Biochemist: The target is a response regulator receiver domain from Sphingomonadales, and the nanobody covers one largely greasy face of it: a helix lined with small and aliphatic side chains, proline-bearing loops, and the C-terminal tail, with a few charged residues among them. Structures and rankings alike are computed here; no affinity is measured. Each chain is numbered sequentially from its first residue.

Target: MQTFLILEDEPLIAMDLKMAFEDAGYAAVTTIDNSEAISCIEQSNIEGAILDVSLGGGETCRKTADCLSERKIPFILHTGDLDRVGESLRAIDAPVIAKPRPADDVIAALLTLLGSTKPPVETH

Starting nanobody: QVQLVESGGGLVQAGGSLRLSCAASGFTLSIGFSAWYRQAPGKEREWVAAILSKSDYTKYADSVKGRFTISRDNAKNTVYLQMNSLKPEDTAVYYCYVLAGDPYWGQGTQVTVSA

Co-folded model of the target and the binder:
Amino acid sequence: MQTFLILEDEPLIAMDLKMAFEDAGYAAVTTIDNSEAISCIEQSNIEGAILDVSLGGGETCRKTADCLSERKIPFILHTGDLDRVGESLRAIDAPVIAKPRPADDVIAALLTLLGSTKPPVETH
Amino acid sequence: QVQLVESGGGLVQAGGSLRLSCAASGFTLSIGFSAWYRQAPGKEREWVAAILSKSDYTKYADSVKGRFTISRDNAKNTVYLQMNSLKPEDTAVYYCYVLAGDPYWGQGTQVTVSA
Repeated sequence: MQTFLILEDEPLIAMDLKMAFEDAGYAAVTTIDNSEAISCIEQSNIEGAILDVSLGGGETCRKTADCLSERKIPFILHTGDLDRVGESLRAIDAPVIAKPRPADDVIAALLTLLGSTKPPVETH
Repeated sequence: QVQLVESGGGLVQAGGSLRLSCAASGFTLSIGFSAWYRQAPGKEREWVAAILSKSDYTKYADSVKGRFTISRDNAKNTVYLQMNSLKPEDTAVYYCYVLAGDPYWGQGTQVTVSA
């Protein structure tokens, strides 16, 4: 079973994403800061991740993104605020999905990047 | 406004090569990712390969690893699929997929590999 990392400090958003992964048949681990996320990456076989750009205490997801990039684990940035971290966000080589977006759509983008067996939602 | 146009399909003998192109207009490829899918007659559309828009991170279906190479040229706003050592089983309509905010599909290009 593939396991995915969620870095999100808003509990309801993290729960929505976790439930979306589980409903699609995958495991997901929720984390709230860079330290917890990096520990998870080091201790588990993480296949991909959804990262909130802005975390508590003025932190960004940059440390986690660097860790994932070093290990060649793909990830999606999921953010409600592009302007405060705009340069940092642009420097991170990952797709960006703006909040709000249904959790199913957010995980579908990651699963498509990873080669999900189901095609993504059709174009408009 | 937004458009994906595939090209480069055709008829080729087994063991041959083709290069597919997917040119994007109305947006830039710099902030999402691109993928190729294919659909053989009577089968479900299947994922073939994916590439991030800003890096050389790539991933391939097991059935094409070592034979196909996905790449991009950001200056031309185009994604490519180099297909080598083609087999009759590769015969399909090949579709370009791009996520750039929203998902977009091309209309497909036919690849036919004769024995």

How does the starting design sit on that face?

Structural biologist: In the model, the binder's Phe33 in CDR1 packs on the target's Pro95, Ala109, Thr112 and Leu113. CDR2 adds Leu52 on Pro95 and Leu113, and both Lys54 and Ser55 engage Asp93. In CDR3, Leu99 packs on Ala109, Tyr97 on Thr112 and Pro120, and Asp102 forms a salt bridge with Arg101. Framework Trp105 covers Pro120 and Glu122.

Biochemist: Take one substitution in each CDR: p.Gly32Val/p.Ser55His/p.Asp102Asn. How does that mutant do?

Structural biologist: It ranks worse than the starting design, which stays the incumbent. Gly32 makes only slight contact with Pro95, whereas Ser55 hydrogen-bonds to Asp93 through both backbone and side chain, and Asp102 pairs with Arg101. The mutant has no reliable modelled pose. Asparagine carries no charge to pair with arginine, which may contribute, but the three changes can't be separated.

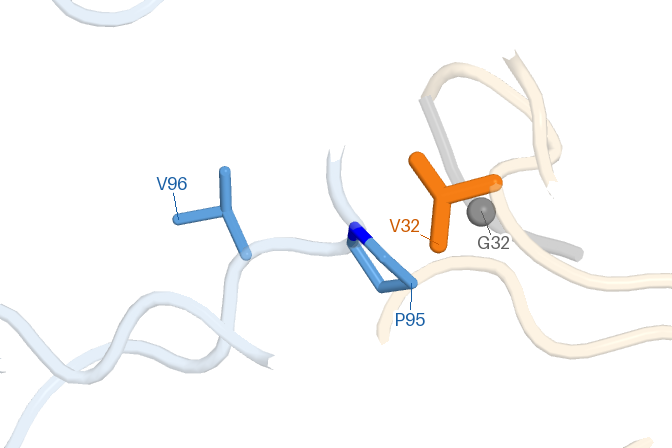
Close-up of p.Gly32Val laid onto the earlier design's pose, with the old side chain in gray, the new one in orange, and the target's Pro95 and Val96 in blue. Only one of the repeated predictions is pictured each time, with dashes for its possible hydrogen bonds; a bond that most other predictions lack is treated as absent in the text.

Biochemist: And two larger side chains in CDR3, p.Tyr97Trp/p.Gly101Leu?

Structural biologist: The modelled interface deteriorates, and the incumbent is unchanged. Tyr97 packs on Thr112 and Pro120, while Gly101 lies lightly against Arg101. No dependable pose shows what replaces those contacts. Added bulk in CDR3 is a possible cause, though either substitution could be responsible.

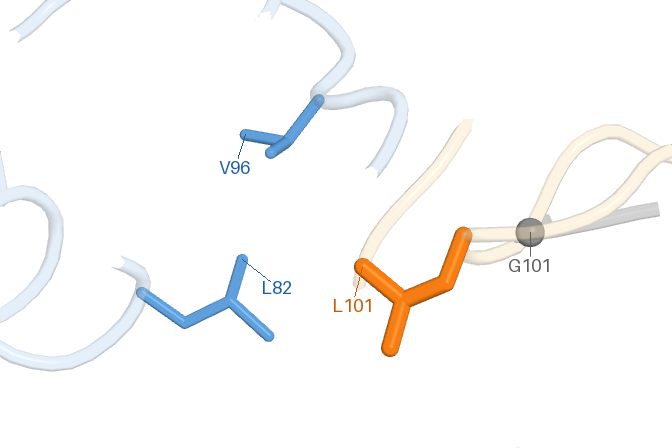
Close-up of p.Gly101Leu with the target's Leu82 and Val96.

Biochemist: What about p.Gly32Thr/p.Phe33Asn/p.Leu52Gly, across CDR1 and CDR2?

Structural biologist: This mutant is disfavored by the calculation, so the starting design remains the incumbent. Phe33 and Leu52 both pack on Pro95 and Leu113, and Phe33 also reaches Ala109 and Thr112. Asparagine is polar and glycine has no side chain, so a loss of greasy contact is the likely reason, although the mutant's own pose is too uncertain to confirm it.

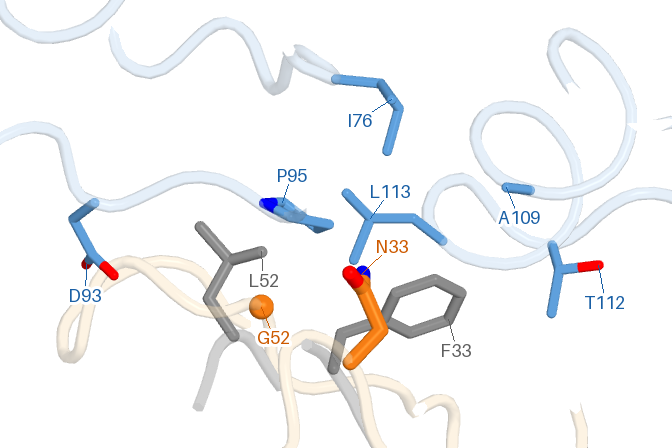
Close-up of p.Phe33Asn and p.Leu52Gly laid onto the earlier design's pose, with the target's Ile76, Asp93, Pro95, Ala109, Thr112 and Leu113.

Biochemist: Now a single substitution in CDR3, p.Leu99Tyr?

Structural biologist: It outperforms the starting design in silico and becomes the incumbent, so Tyr99 is carried forward. Leu99 packs on Ala109 alone; Tyr99 keeps that contact and adds Ile97. The larger aromatic ring probably covers more of this nonpolar patch. With only one change, the gain belongs to Tyr99, at least alongside Phe33 and Leu52.

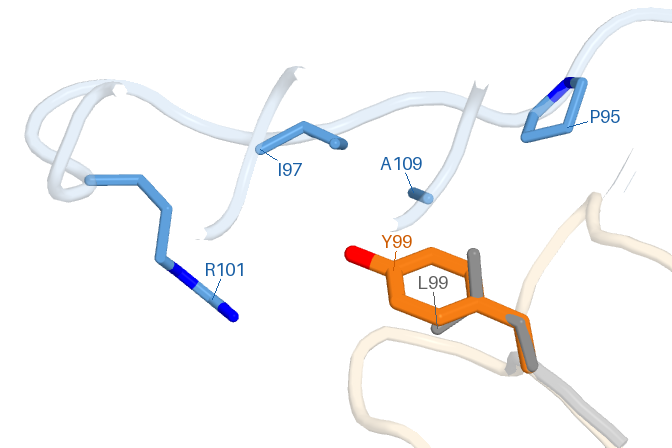
Close-up of p.Leu99Tyr with the target's Pro95, Ile97, Arg101 and Ala109.

Biochemist: With Tyr99 in place, how does p.Phe33Met/p.Leu52Gln fare?

Structural biologist: It ranks far lower, and the Tyr99 design stays the incumbent. There, Phe33 packs on Pro95, Ala109, Thr112 and Leu113, while Leu52 touches Asp93, Pro95 and Leu113. The mutant's pose can't be trusted, so the contacts don't show which substitution does the harm, or whether the pair clashes with Tyr99.

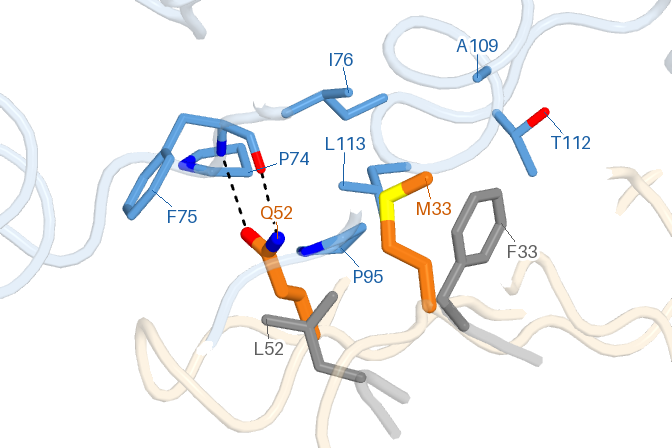
Close-up of p.Phe33Met and p.Leu52Gln with the target's Pro74, Phe75, Ile76, Pro95, Ala109, Thr112 and Leu113.

Biochemist: Suppose the same two substitutions come with leucine restored at position 99: p.Phe33Met/p.Leu52Gln/p.Tyr99Leu?

Structural biologist: This one ranks better than the incumbent and replaces it, carrying Met33, Gln52 and Leu99 forward. Met33 keeps all four of Phe33's contacts. Gln52 still packs on Pro95 and Leu113, and its side chain now hydrogen-bonds to the backbone of Asp93. Leu99 retains Ile97 but gives up Ala109.

The previous mutant differs only at position 99, so with Met33 and Gln52 present, leucine is clearly preferred there. With Phe33 and Leu52, tyrosine is. The best residue at 99 depends on its neighbors, perhaps because they share limited space.

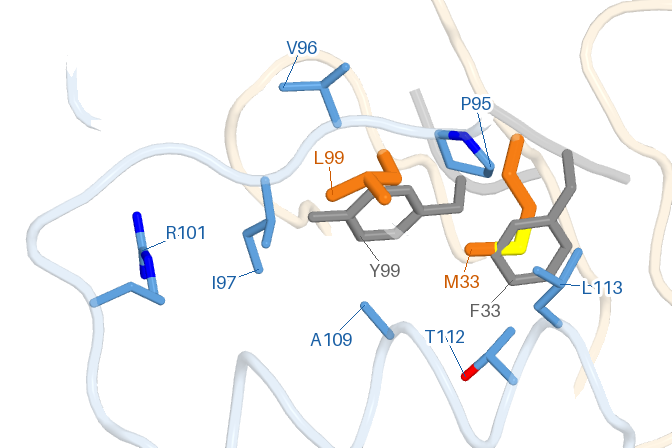
Close-up of p.Phe33Met and p.Tyr99Leu with the target's Pro95, Val96, Ile97, Arg101, Ala109, Thr112 and Leu113.

Biochemist: Next, p.Gln52Pro/p.Lys54Phe/p.Pro103Phe?

Structural biologist: The prediction is far worse, and the incumbent holds. Gln52 loses a side chain able to hydrogen-bond to the Asp93 backbone, and Lys54, which packs on Asp93, loses its positive charge. Pro103 packs on Arg101. Swapping polar groups for nonpolar ones beside an acidic residue is a plausible fault, but no firm pose supports it, and the three effects are mixed.

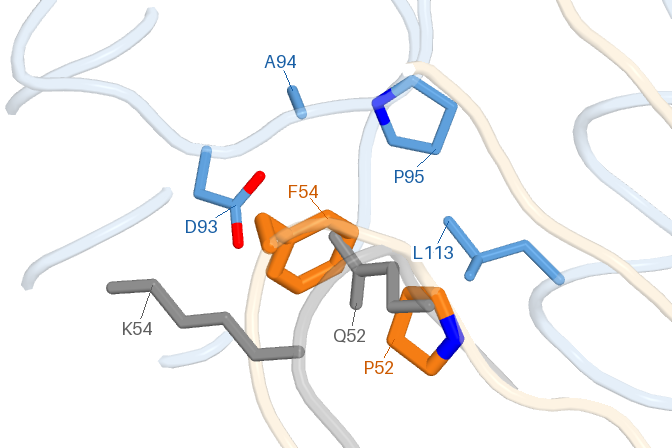
Close-up of p.Lys54Phe and p.Gln52Pro laid onto the earlier design's pose, with the target's Asp93, Ala94, Pro95 and Leu113.

Biochemist: And p.Leu29Ile/p.Lys54Leu/p.Asp102Gly?

Structural biologist: It underperforms the incumbent in silico by a wide margin. Leu29 packs on Leu82, Lys54 lies against Asp93, and Asp102 has its salt bridge with Arg101. Two of the substitutions remove a charge that faces its opposite on the target, which probably matters more than the mild leucine-to-isoleucine change. The mutant's pose is too unsure to settle that.

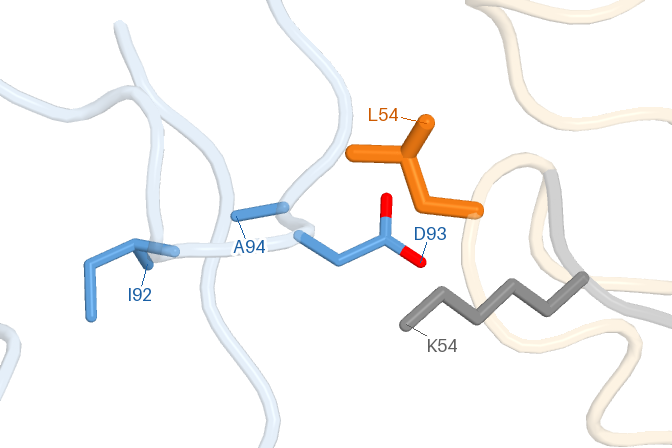
Close-up of p.Lys54Leu laid onto the earlier design's pose, with the target's Ile92, Asp93 and Ala94.

Biochemist: What does the polar pair p.Lys54Asn/p.Gly101Ser do?

Structural biologist: It ranks worse, and the incumbent stays. Here the mutant does have a usable pose, and it is shifted. Asn54 touches Phe75, Asp93 and Ala94, where Lys54 packs on Asp93 only. Ser101 hydrogen-bonds to the Val96 backbone, replacing Gly101's backbone-to-backbone bond with Ala98. Gln52 and Asp56 gain contacts, while Leu29, Tyr37 and Trp47 lose some. That tally doesn't explain the lower rank.

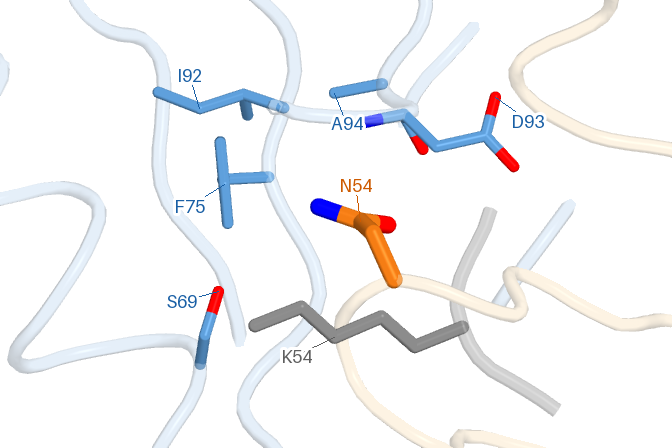
Close-up of p.Lys54Asn, with the old binder laid onto the new pose and the target's Ser69, Phe75, Ile92, Asp93 and Ala94.

Biochemist: How about p.Met33Phe/p.Lys54His/p.Gly101Tyr?

Structural biologist: The calculation strongly disfavors it, and nothing is carried forward. Met33 packs on Pro95, Ala109, Thr112 and Leu113, Lys54 on Asp93, and Gly101 bonds backbone to backbone with Ala98. Tyrosine puts a large side chain where glycine has none, so crowding is one possibility. The model gives no clear replacement pose, and the substitutions can't be ranked against each other.

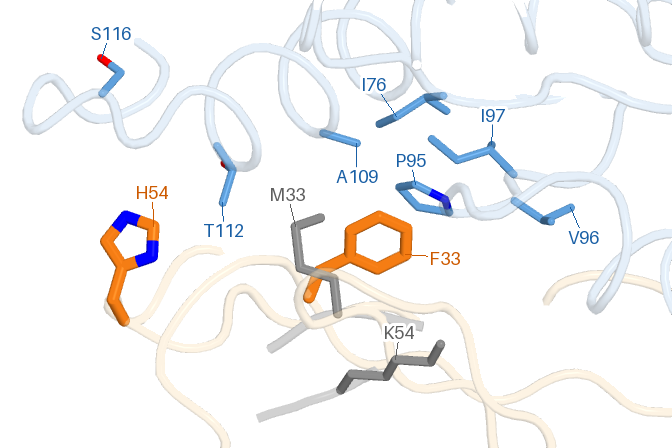
Close-up of p.Met33Phe and p.Lys54His with the target's Ile76, Pro95, Val96, Ile97, Ala109, Thr112 and Ser116.

Biochemist: Then p.Gly101Leu by itself?

Structural biologist: It ranks far worse than the incumbent, and here the blame is isolated. Gly101 runs close enough to the target for its backbone to bond with that of Ala98. A leucine side chain probably crowds that approach, though the mutant's pose is not clear enough to show it.

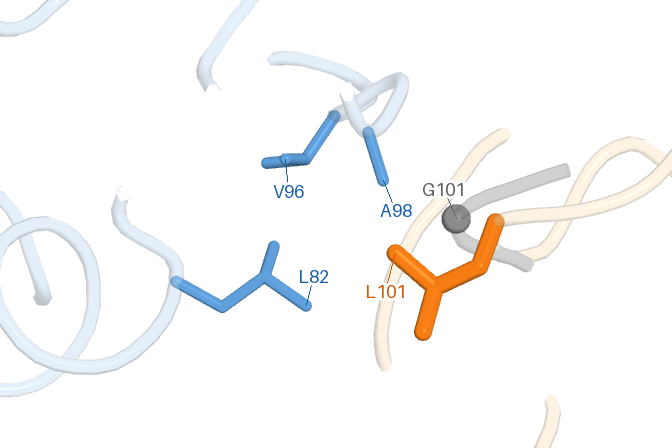
Close-up of p.Gly101Leu with the target's Leu82, Val96 and Ala98.

Biochemist: The same leucine with a charge nearby, p.Leu99Arg/p.Gly101Leu?

Structural biologist: Again the modelled interface deteriorates sharply, and the incumbent is kept. Leu99 packs on Ile97, a nonpolar residue that offers a charged arginine little. Since p.Gly101Leu alone already ranks far lower, this mutant doesn't reveal how much Arg99 adds.

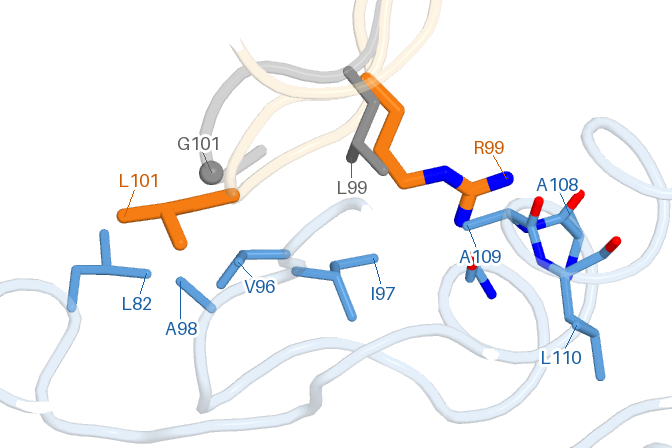
Close-up of p.Leu99Arg and p.Gly101Leu laid onto the earlier design's pose, with the target's Leu82, Val96, Ile97, Ala98, Asp105, Ala108, Ala109 and Leu110.

Biochemist: What of p.Met33Phe/p.Gln52Leu/p.Thr58Ile?

Structural biologist: Far worse, by the calculation, so Met33 and Gln52 remain in the incumbent. Phe33 packs on the same four residues as Met33. Leu52 keeps Pro95 and Leu113 but can't make Gln52's hydrogen bond to the Asp93 backbone, a likely part of the loss. Position 58 has no steady target contact either way. Tyr97 and Leu99 even gain packing, so the contacts explain the drop only partly.

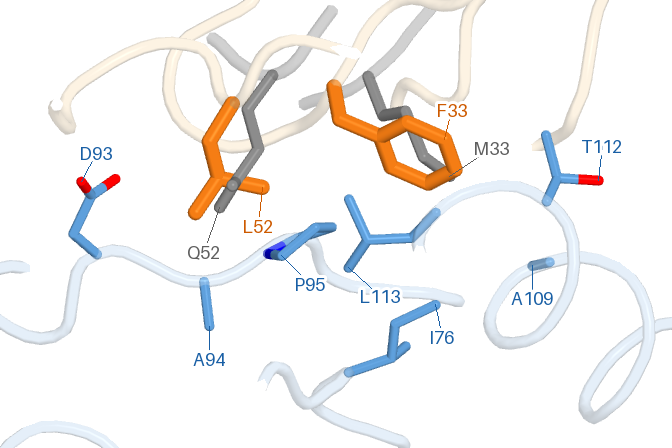
Close-up of p.Met33Phe and p.Gln52Leu with the target's Ile76, Asp93, Ala94, Pro95, Ala109, Thr112 and Leu113.

Biochemist: And p.Leu99Asn/p.Asp102Pro in CDR3?

Structural biologist: This mutant ranks much lower, leaving the incumbent in place. Leu99 packs on Ile97, and Asp102 both packs on Arg101 and forms a salt bridge with it. Asparagine is a poor match for a nonpolar neighbor, and proline has no charge to offer arginine. Either could account for the result; no solid pose tells them apart.

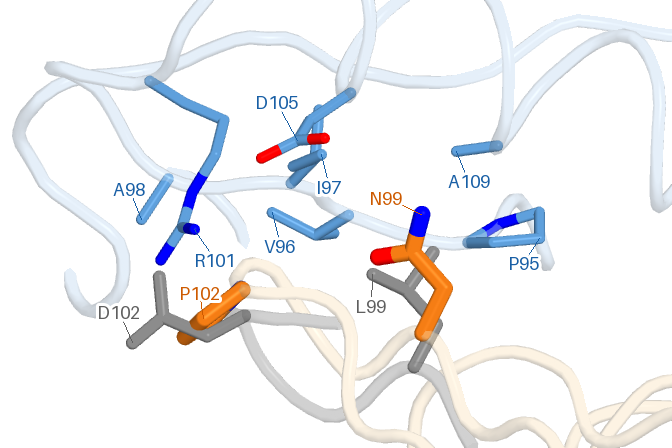
Close-up of p.Leu99Asn and p.Asp102Pro laid onto the earlier design's pose, with the target's Pro95, Val96, Ile97, Ala98, Arg101, Asp105 and Ala109.

Biochemist: Does p.Met33Phe/p.Gly101Asn behave differently?

Structural biologist: No, it too falls far below the incumbent. Met33 sits on Pro95, Ala109, Thr112 and Leu113, and Gly101 pairs with the Ala98 backbone. Asn101 again adds a side chain at a close approach, which may be the trouble, but Phe33 changes at the same time and the resulting pose is unreliable.

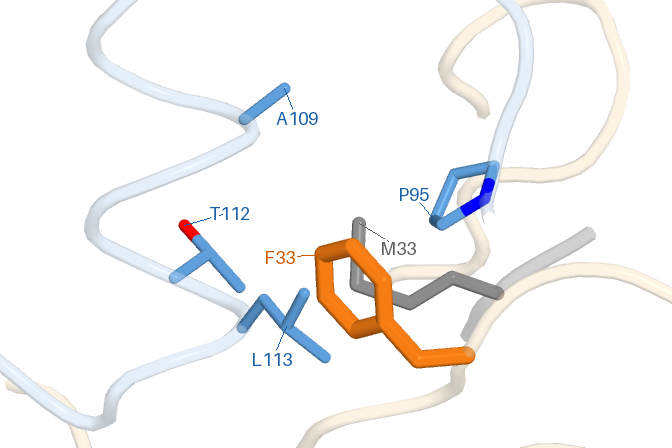
Close-up of p.Met33Phe with the target's Pro95, Ala109, Thr112 and Leu113.

Biochemist: What about p.Leu29Met/p.Tyr97Leu/p.Gly101Phe?

Structural biologist: It is heavily disfavored, and the incumbent doesn't change. Leu29 packs on Leu82, Tyr97 on Thr112, and Gly101 bonds to the Ala98 backbone. Phenylalanine is bulkier still than the leucine that ranks far lower alone at 101, so crowding there is a reasonable suspicion. The effects of Met29 and Leu97 stay unknown.

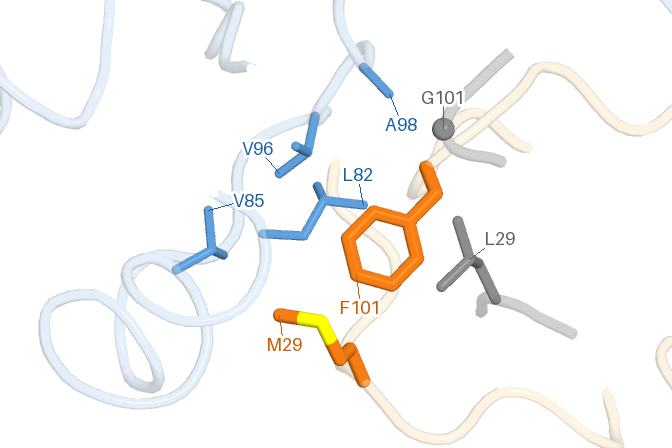
Close-up of p.Gly101Phe and p.Leu29Met with the target's Leu82, Val85, Val96 and Ala98.

Biochemist: Now p.Gly32Arg/p.Lys54His/p.Lys59Leu?

Structural biologist: The mutant ranks far worse, so none of the three is kept. Gly32 only grazes Pro95, Lys54 packs on Asp93, and the Lys59 side chain hydrogen-bonds to the Leu114 backbone as well as packing on Leu114. Leucine can't make that hydrogen bond, a probable cost, but Arg32 and His54 may weigh as much, and the pose is unresolved.

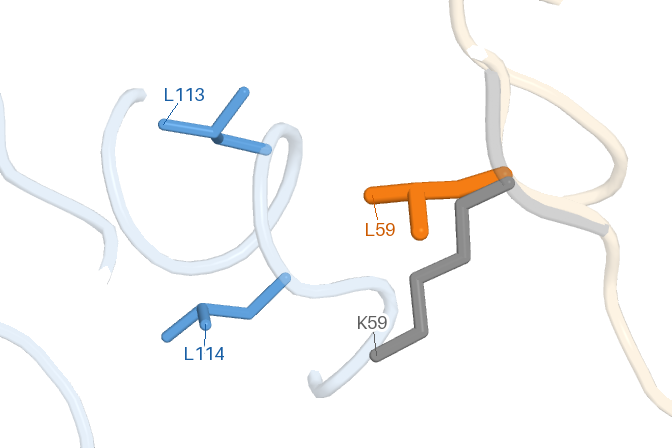
Close-up of p.Lys59Leu laid onto the earlier design's pose, with the target's Leu113 and Leu114.

Biochemist: And two small changes, p.Gly32Ala/p.Ala100Ser?

Structural biologist: This pair ranks better and becomes the incumbent, carrying Ala32 and Ser100 forward. Ala32 packs on Ala94 and Pro95, where Gly32 hardly meets Pro95; a small methyl group suits that nonpolar spot. Ser100 comes only lightly near Val96. The pose also shifts: Ser30 gains a hydrogen bond to Asp93, and Tyr37 and Arg45 pack on Pro119, while Leu29, Trp47 and Pro103 each lose a contact. The credit can't be divided between the two substitutions.

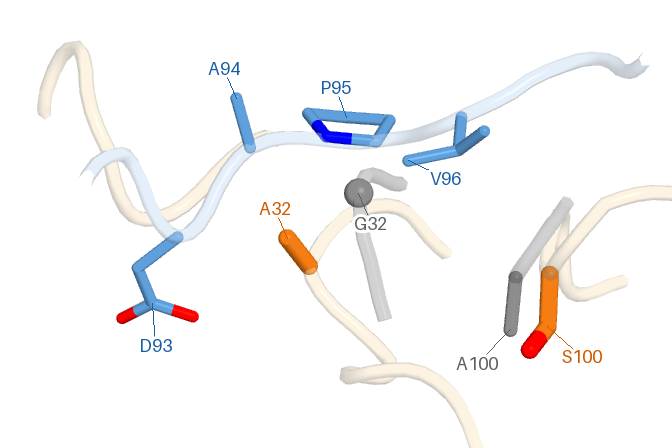
Close-up of p.Gly32Ala and p.Ala100Ser, with the old binder laid onto the new pose and the target's Asp93, Ala94, Pro95 and Val96.

Biochemist: In that background, what does p.Met33Phe do alone?

Structural biologist: It ranks far lower, and the incumbent keeps Met33. Met33 packs on Pro95, Thr112 and Leu113. Phenylalanine is also nonpolar, so greasiness alone isn't the issue; its rigid ring may fit less well than methionine's flexible chain, but no confident mutant pose is available to test that.

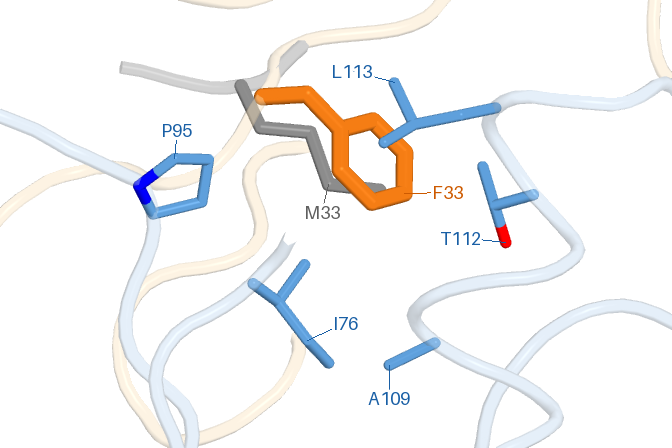
Close-up of p.Met33Phe laid onto the earlier design's pose, with the target's Ile76, Pro95, Ala109, Thr112 and Leu113.

Biochemist: So which design stands at the end?

Structural biologist: The one with Ala32, Met33, Gln52 and Ser100, and with the original Leu99. It ranks far better than the starting design, and its modelled interface carries moderate confidence.

Best design: QVQLVESGGGLVQAGGSLRLSCAASGFTLSIAMSAWYRQAPGKEREWVAAIQSKSDYTKYADSVKGRFTISRDNAKNTVYLQMNSLKPEDTAVYYCYVLSGDPYWGQGTQVTVSA

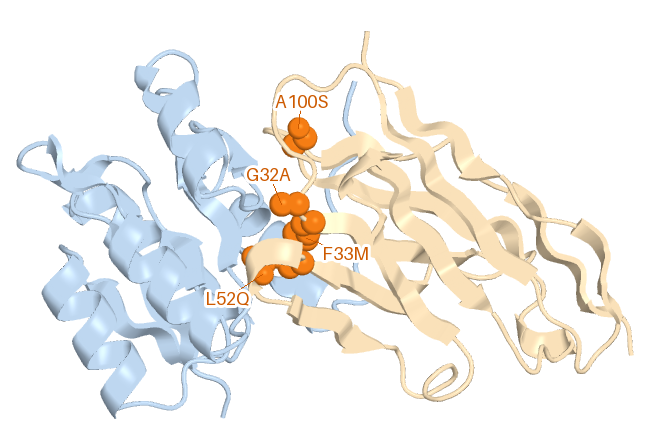
The whole complex, with the target in pale blue, the binder in pale orange, and the side chains that differ from the start as orange spheres.

Biochemist: What, then, does this target want from a binder?

Structural biologist: The predictions favor a nonpolar center with polar contacts around it. Met33 covers Pro95, Thr112 and Leu113, and Leu99 covers Ile76, Val96, Ile97 and Ala109. These positions need nonpolar side chains that fit together: Tyr99 helps beside Phe33 and Leu52, but not beside Met33 and Gln52.

Position 52 favors glutamine in that setting, where it packs on Pro95 and Leu113 and its side chain can reach a backbone, that of Phe75 in the best design. Position 32 seems to want something very small. Alanine appears in a better-ranked pair, while valine, threonine and arginine appear only in worse-ranked combinations.

Gly101 is best left alone. Leucine there ranks far lower by itself, and every other replacement belongs to a losing combination. Keeping Lys54, Lys59 and Asp102 is also prudent: Lys54 and Lys59 hydrogen-bond to the backbones of Ile92 and Leu114, and Asp102 pairs with Arg101. Their replacements always lose, but always in company, so that advice is less certain. The things to avoid are bulk at 101, polar or charged side chains at 99, and the loss of Asp102's charge opposite Arg101.